Researcher: This site on a DUF427 domain-containing protein from Penicillium mixes charged side chains with a few nonpolar ones and a strand whose backbone is open to hydrogen bonding. A binder has to compete with water for the polar groups while fitting closely against the rest. Ours is a nanobody, numbered sequentially along its chain.

The target is: MPRALAKIGNRIIAETATWKIVEHNVYFPRSAIIDDSILQGSDQSTFCSWKGYASYWHLKVDGRTLENAAWYYRDPYDAAADIKDHVAFYKDSVQIIQES

The starting nanobody is: QVQLVESGGGLVQAGGSLRLSCAVSGRTSSINSVGWFRQAPGKEREFVATILLADGFALYADSVKGRFTISRDTAKNMVFLQMNSLKIEDTALYYCAVRVNAKNTISRMPKAYDYWGQGTQVTVSS

A model of the two together, with the target as the first chain:
Amino acid sequence: MPRALAKIGNRIIAETATWKIVEHNVYFPRSAIIDDSILQGSDQSTFCSWKGYASYWHLKVDGRTLENAAWYYRDPYDAAADIKDHVAFYKDSVQIIQES
Amino acid sequence: QVQLVESGGGLVQAGGSLRLSCAVSGRTSSINSVGWFRQAPGKEREFVATILLADGFALYADSVKGRFTISRDTAKNMVFLQMNSLKIEDTALYYCAVRVNAKNTISRMPKAYDYWGQGTQVTVSS
């Protein structure tokens, strides 16, 4: 049964049976975030020529803040429309597990 | 006002181990986190590992997970990077960096760090 997980320490922060892979990053549907209260808005924005402008989340988990550990595209360009509002995580901050 | 001295670098064969040390002095009561970064010739400085001093929570670059361990000795104001199963691609100048005056906040980004050491060279040979 396919499943993707995102973990910080032993805490699962995202889980989904359906995800996208873009440039080797797992993109979780926004609904896969288990507890929205971990998401803190960030002022950081970056630009990708074919995906558009990325917005970022800080992750507040277990009394710690992981700065700019997640990103998403609110208004992606057409070539990246399938990942609109999907959340991706930096693997050096968040453990990503794919189970088949 | 925080001063950093890295040590423990050197030449080692692939598959070997080294332990890097970061001695922190000066105004140490304000330290939030200590990180290790590295830079190979012709490349950008990259994140290796970082640790929150308050509780020891650590992050690791995906490329070093399972091989490197960051640890702290808060009584001595020392942070260590144990590097096992070293690979040729681990060759770099390794920097210790300190973030001060943050509230339990950990970051993989070099720009989050306020003070930097001069670096210690690690060279991994075949």

How do they meet?

Modeller: All the structures and effects on binding here are model predictions, with no assay behind them. The nanobody's CDR3 loop pairs backbone to backbone with the target's T65 and E67, and reaches its Y90 and D92. CDR2 gathers around the target's R64, while framework residues meet its K91 and D92. Each mutant is compared with the parent, meaning the best design so far, and substitutions are always in the nanobody.

Researcher: What does L52V do in CDR2?

Modeller: It is predicted to be tolerated. Leucine lies against the target's R64, whereas the shorter valine only grazes it. Elsewhere, the nanobody's T105 gains hydrogen bonds to the target's T65 and E67, while contacts with the target's I8, G63 and S93 drop away. These changes may offset one another, and the parent stays.

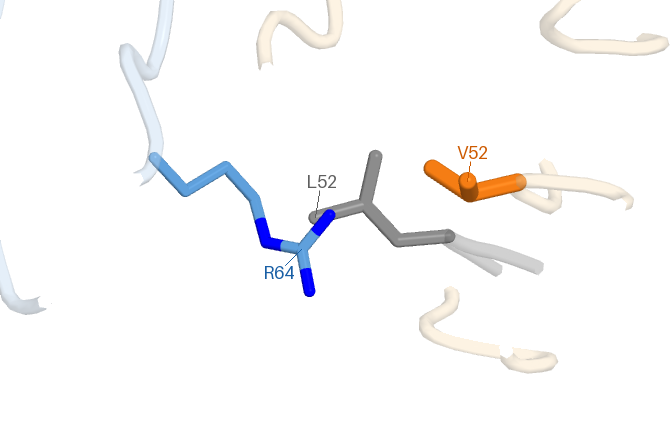
L52V beside the target's R64, with the old side chain in gray, the new one in orange and target residues in blue. These views use one predicted model apiece and draw its polar contacts as dashes; the text counts only contacts that most of the models share.

Researcher: And I106V, in CDR3?

Modeller: Predicted affinity is essentially unchanged, so isoleucine stays. Valine keeps the backbone hydrogen bonds to the target's T65 and E67 and still touches its L66, although contacts with its I8 and G63 again lapse. Both side chains are nonpolar and beta-branched, a shape that suits strand pairing.

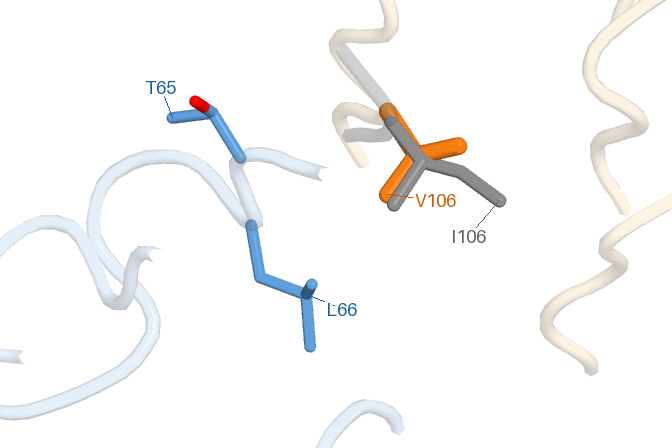
I106V with the target's T65 and L66.

Researcher: What about F57M in CDR2?

Modeller: Predicted binding is weaker. Phenylalanine rests against the target's I8 and R64; methionine keeps R64 but trades I8 for L66. A new hydrogen bond from the nanobody's S107 to the target's E67 doesn't compensate. A flat, rigid ring may fit alongside arginine better than a flexible chain does.

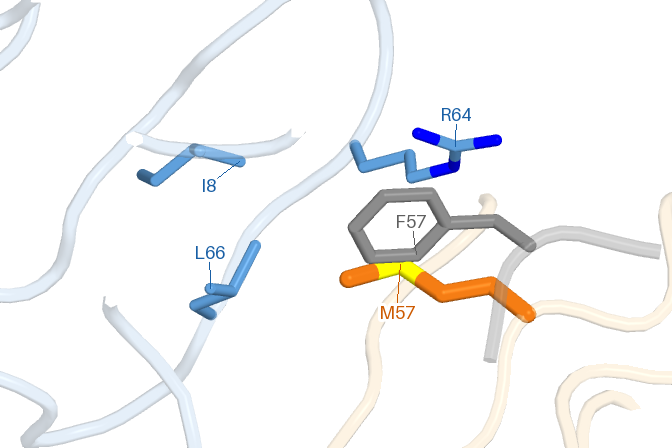
F57M among the target's I8, R64 and L66.

Researcher: Suppose F57Y comes together with N104G and S107V in CDR3?

Modeller: That mutant is predicted to be very damaging, and it has no reliable placement on the target. Tyrosine adds a hydroxyl to the ring beside the target's I8 and R64. Glycine may loosen the backbone that bonds to its G63 and T65, and valine adds nonpolar bulk by its E67. Any of these could be responsible.

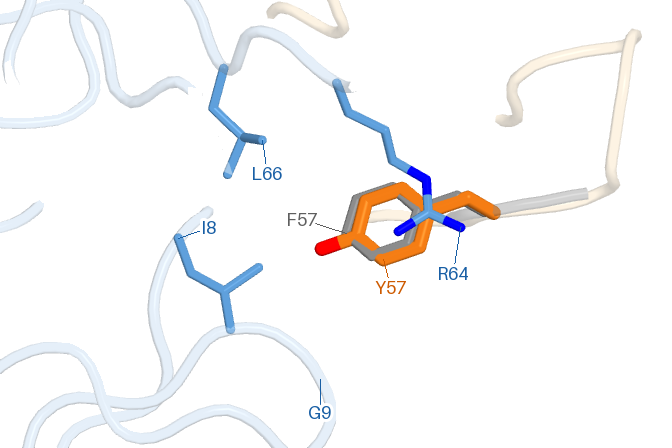
F57Y laid onto the parent's pose, with the target's I8, G9, R64 and L66.

Researcher: How does V34A in CDR1 fare?

Modeller: Predicted affinity increases, and this mutant becomes the parent. Neither valine nor alanine makes lasting contact with the target. The nanobody even loses F57's contact with the target's I8 and N104's hydrogen bond to its G63, so contacts don't explain the gain. A smaller side chain might let the binding loops settle differently.

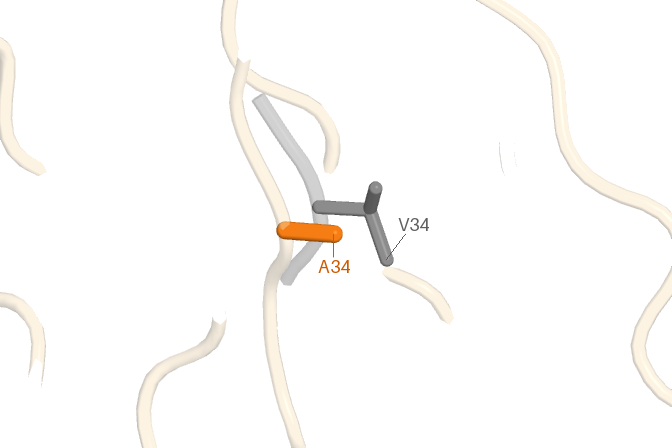
V34A, with no target residue near enough to be drawn.

Researcher: With alanine in place, what does F57R do?

Modeller: Predicted binding is much weaker, and the complex no longer takes a dependable shape. The parent's ring lies against the target's R64. Arginine would put another positive charge there, so repulsion may add to the cost of losing the ring.

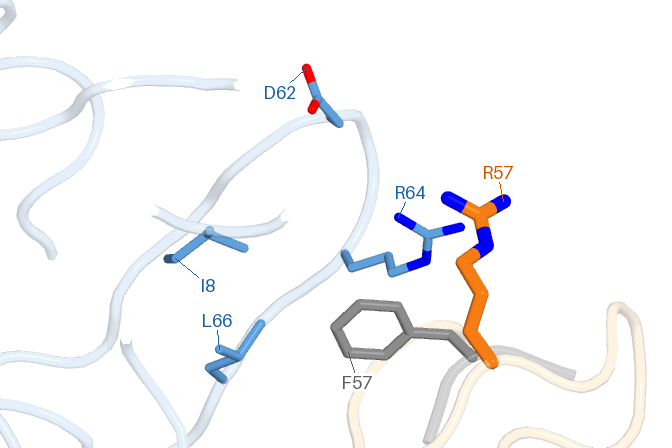
F57R superimposed on the parent's pose, with the target's I8, D62, R64 and L66.

Researcher: And L59S, further along CDR2?

Modeller: It is computed to be unfavorable. Leucine sits against the target's S93, while serine instead forms a hydrogen bond to the backbone of its D92. A new hydrogen bond need not be a net gain, since both partners give up water to make it. Leucine's larger nonpolar surface seems to be worth more.

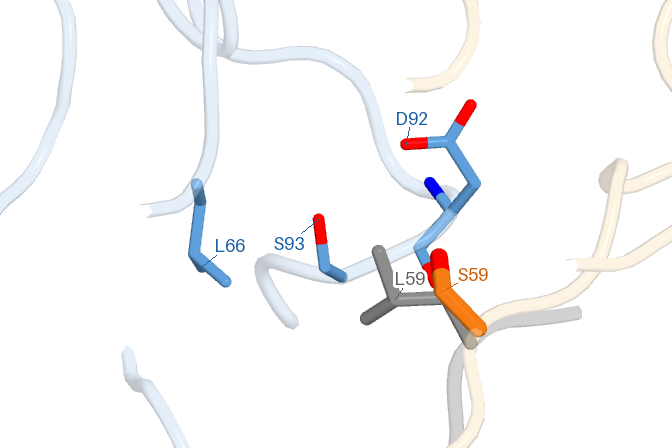
L59S near the target's L66, D92 and S93.

Researcher: What happens with F57L?

Modeller: Predicted affinity decreases. Leucine touches the target's R64 just as phenylalanine does, so the contact partner alone doesn't explain the difference. As with methionine, being nonpolar seems insufficient. An aromatic face can interact with arginine's flat, charged end in a way that aliphatic chains cannot.

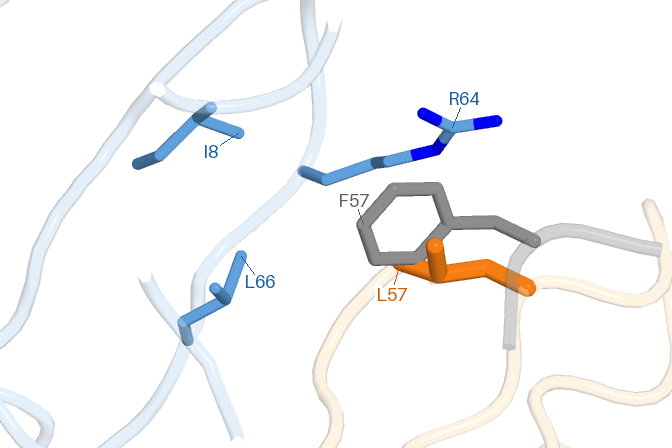
F57L with the target's I8, R64 and L66.

Researcher: Now take F57I, N104D and R108Q together.

Modeller: The combination is computed to be highly unfavorable, with no trustworthy binding geometry. It removes the ring beside the target's R64, adds a negative charge where the nanobody pairs with the target's T65, and removes the charge behind a salt bridge to its D92. Earlier mutants make the ring a suspect, but the blame can't be divided.

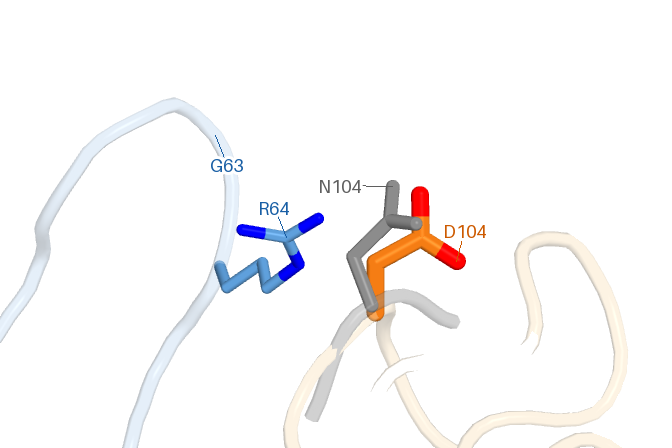
N104D placed on the parent's pose, beside the target's G63 and R64.

Researcher: What about F57L with I106L and K111R, both in CDR3?

Modeller: Predicted affinity decreases sharply, though the contacts at all these positions persist. L57 meets the target's R64, L106 keeps the backbone pairing and touches its L66, and R111 hydrogen bonds to its Q44 as lysine does. F57L alone costs less, so one or both of the other substitutions probably add to the loss, for reasons the contacts don't reveal.

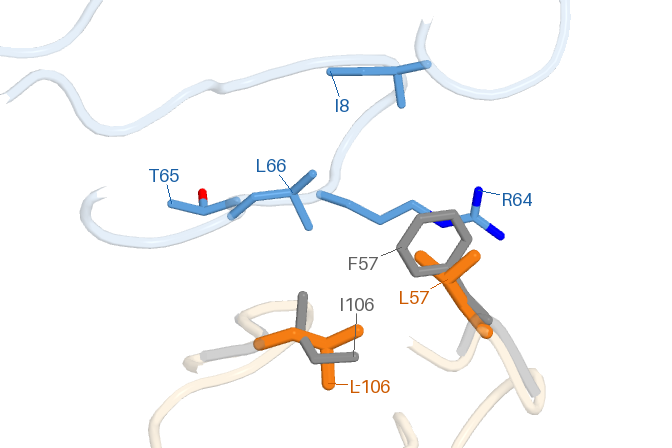
I106L and F57L with the target's I8, R64, T65 and L66.

Researcher: What does R108I do in CDR3?

Modeller: It is predicted to be advantageous and is carried into the parent. Arginine lies against the target's Y90 and D92 and forms a salt bridge with D92. Isoleucine gives up the bridge but still touches both, and the nanobody's M109 now reaches Y90 too. A compact nonpolar side chain may cover this patch at less cost than a long, well-hydrated arginine.

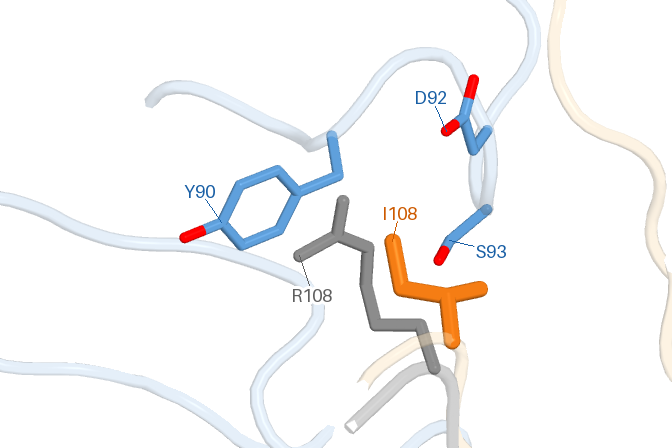
R108I against the target's Y90, D92 and S93.

Researcher: How about D55L in CDR2, combined with T105S and S107E?

Modeller: Predicted binding is far weaker, and how this mutant would sit is uncertain. Leucine cannot replace aspartate's salt bridge to the target's R64. Serine drops a methyl group from the residue lying over the target's T65 and E67. At 107, where serine only brushes E67, glutamate would bring like charges together. These liabilities can't be separated here.

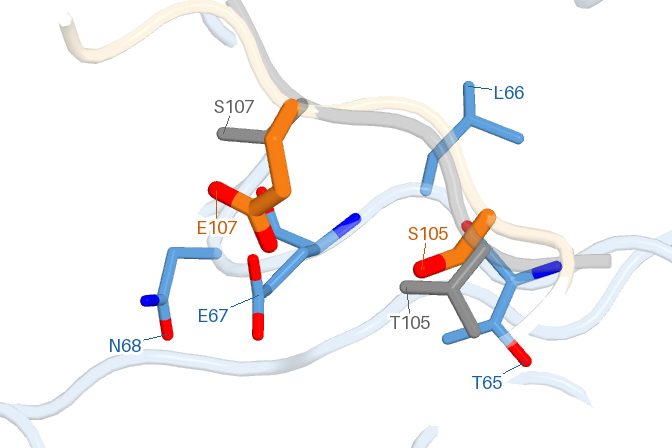
T105S and S107E overlaid on the parent's pose, with the target's T65, L66, E67 and N68.

Researcher: And F57V by itself?

Modeller: Predicted affinity decreases steeply, and no convincing complex emerges. Valine is much shorter than phenylalanine and probably cannot cover the target's R64. That fits the milder losses with methionine and leucine, which lack the ring but still reach R64.

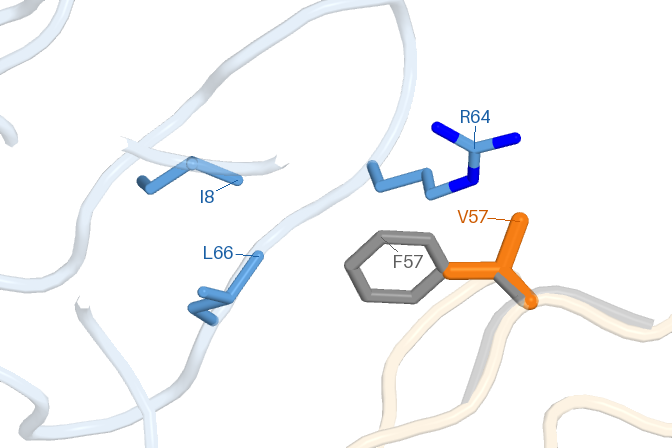
F57V set onto the parent's pose, with the target's I8, R64 and L66.

Researcher: What is the effect of I106E?

Modeller: It is predicted to be severely damaging, leaving the nanobody without a well-defined position on the target. Isoleucine rests on the target's L66 while its backbone bonds to T65 and E67. Glutamate has the same backbone groups, but would press a charge against that leucine. Since valine is tolerated, nonpolar character seems to matter more than exact size.

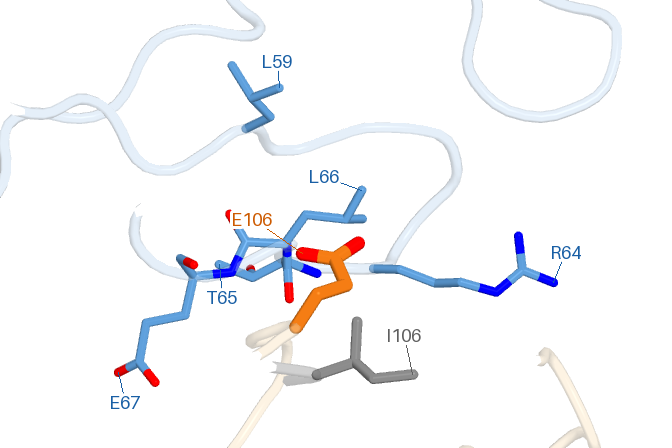
I106E mapped onto the parent's pose, with the target's L59, R64, T65, L66 and E67.

Researcher: What of A102V, T105V and M109A, all in CDR3?

Modeller: Predicted binding is stronger, and all three pass into the parent. Position 102 makes no persistent target contact before or after. Threonine at 105 touches the target's T65 and E67, whereas valine touches only E67, and alanine at 109 gives up methionine's contact with the target's Y90. The contacts therefore don't account for the gain. Valine's preference for extended backbone might help the loop, but no single substitution can take the credit.

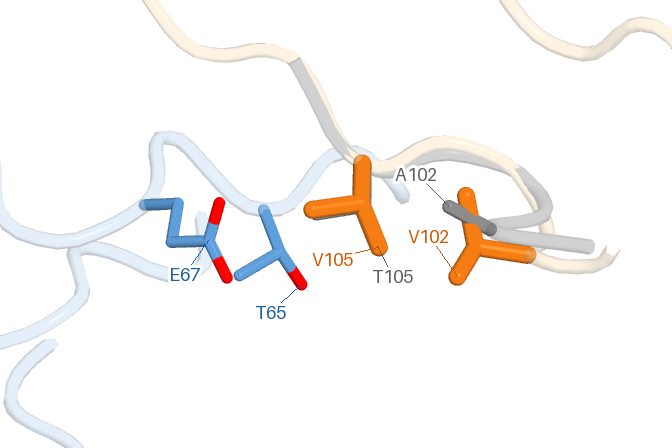
T105V and A102V with the target's T65 and E67.

Researcher: What follows from D55K, N104D and I106N?

Modeller: Together they are computed to be strongly unfavorable, and the bound arrangement is unresolved. Lysine turns a salt bridge with the target's R64 into likely repulsion. Aspartate adds charge beside the backbone bond to its T65, and asparagine puts a polar group against its L66. The last echoes I106E, though the individual costs are unknown.

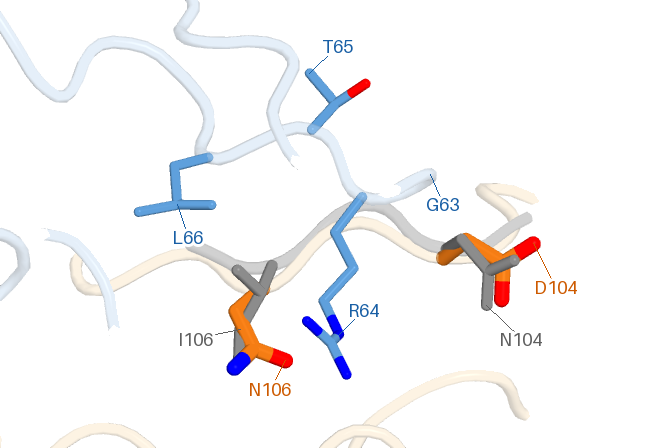
N104D and I106N laid onto the parent's pose, with the target's G63, R64, T65 and L66.

Researcher: And D55S with N104S and I108L?

Modeller: Predicted affinity decreases greatly, again without a credible complex. Serine at 55 has no charge to pair with the target's R64. Serine at 104 alters a residue bonded to the target's T65, and leucine changes the branching against its Y90 and D92. Every mutant replacing D55 or N104 fares badly, but neither is ever changed alone.

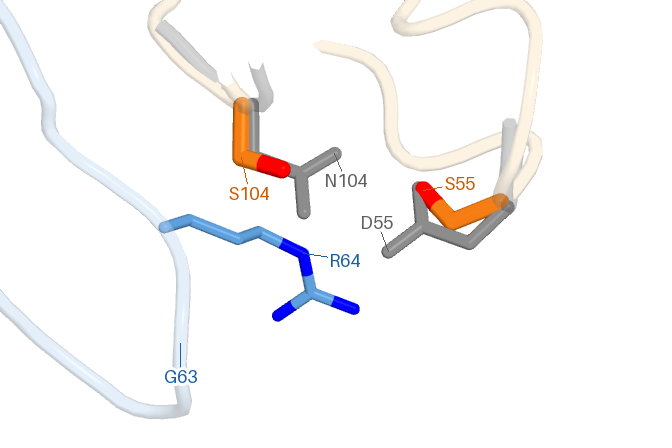
N104S and D55S superimposed on the parent's pose, with the target's G63 and R64.

Researcher: What does L59T do?

Modeller: Predicted binding is much weaker, so leucine stays. Where leucine sits against the target's S93, threonine only skims D92 and S93. The nanobody's D62 newly touches the target's K91, and its S107 hydrogen bonds to the target's E67, without making up the loss. As with serine, a short polar side chain seems to fill this space poorly.

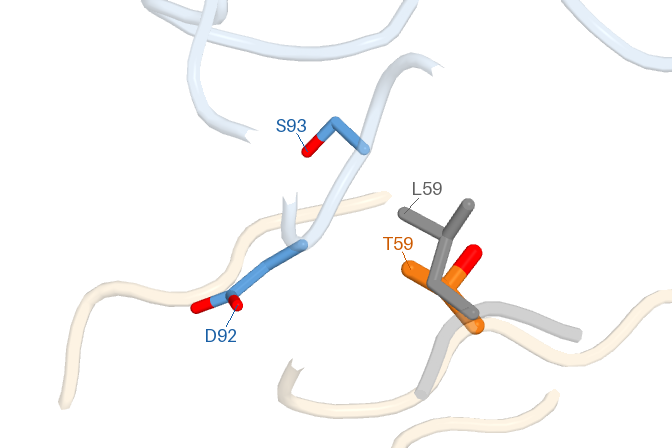
L59T beside the target's D92 and S93.

Researcher: Which design comes out best overall?

Modeller: The one carrying V34A, A102V, T105V, R108I and M109A. Its predicted binding is far stronger than that of the starting nanobody, and its interface is modelled with confidence.

Its sequence is: QVQLVESGGGLVQAGGSLRLSCAVSGRTSSINSAGWFRQAPGKEREFVATILLADGFALYADSVKGRFTISRDTAKNMVFLQMNSLKIEDTALYYCAVRVNVKNVISIAPKAYDYWGQGTQVTVSS

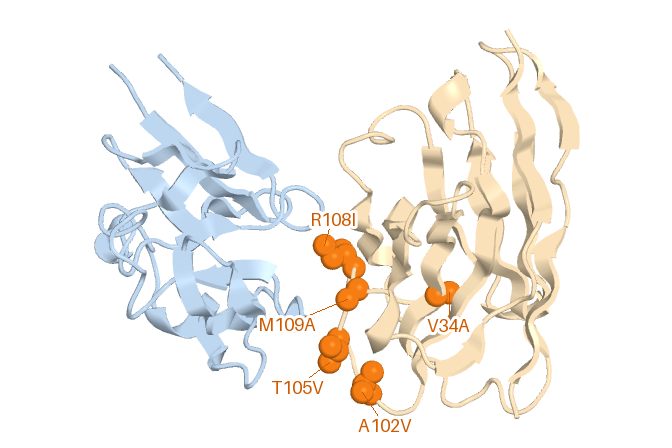
The whole final complex, with the target in pale blue, the nanobody in pale orange and side chains that differ from the start as orange spheres.

Researcher: So what does this target want from a binder?

Modeller: The predictions favor a CDR3 that pairs through its backbone, at 104 and 106, with the target's T65 and E67. Position 106 wants isoleucine or valine against the target's L66. Around the target's R64 they favor phenylalanine at 57, probably helped by aspartate at 55, while 52 accepts leucine or valine. Leucine is preferred at 59 against the target's S93, and isoleucine beats arginine at 108 against its Y90 and D92.

The best design also keeps the nanobody's R99 salt-bridged to the target's E67, K111 hydrogen bonded to Q44, and framework residues F47, D62 and K65 against the target's K91 and D92, though none of these is varied alone. Away from the interface, alanine is favored at 34. V102, V105 and A109 are supported only as a set.

The predictions argue against losing the ring at 57, especially for a short or positive side chain, against a negative charge at 106, and against small polar residues at 59. On this largely polar site, close nonpolar fit around the paired backbone appears to count for more than an extra hydrogen bond or salt bridge.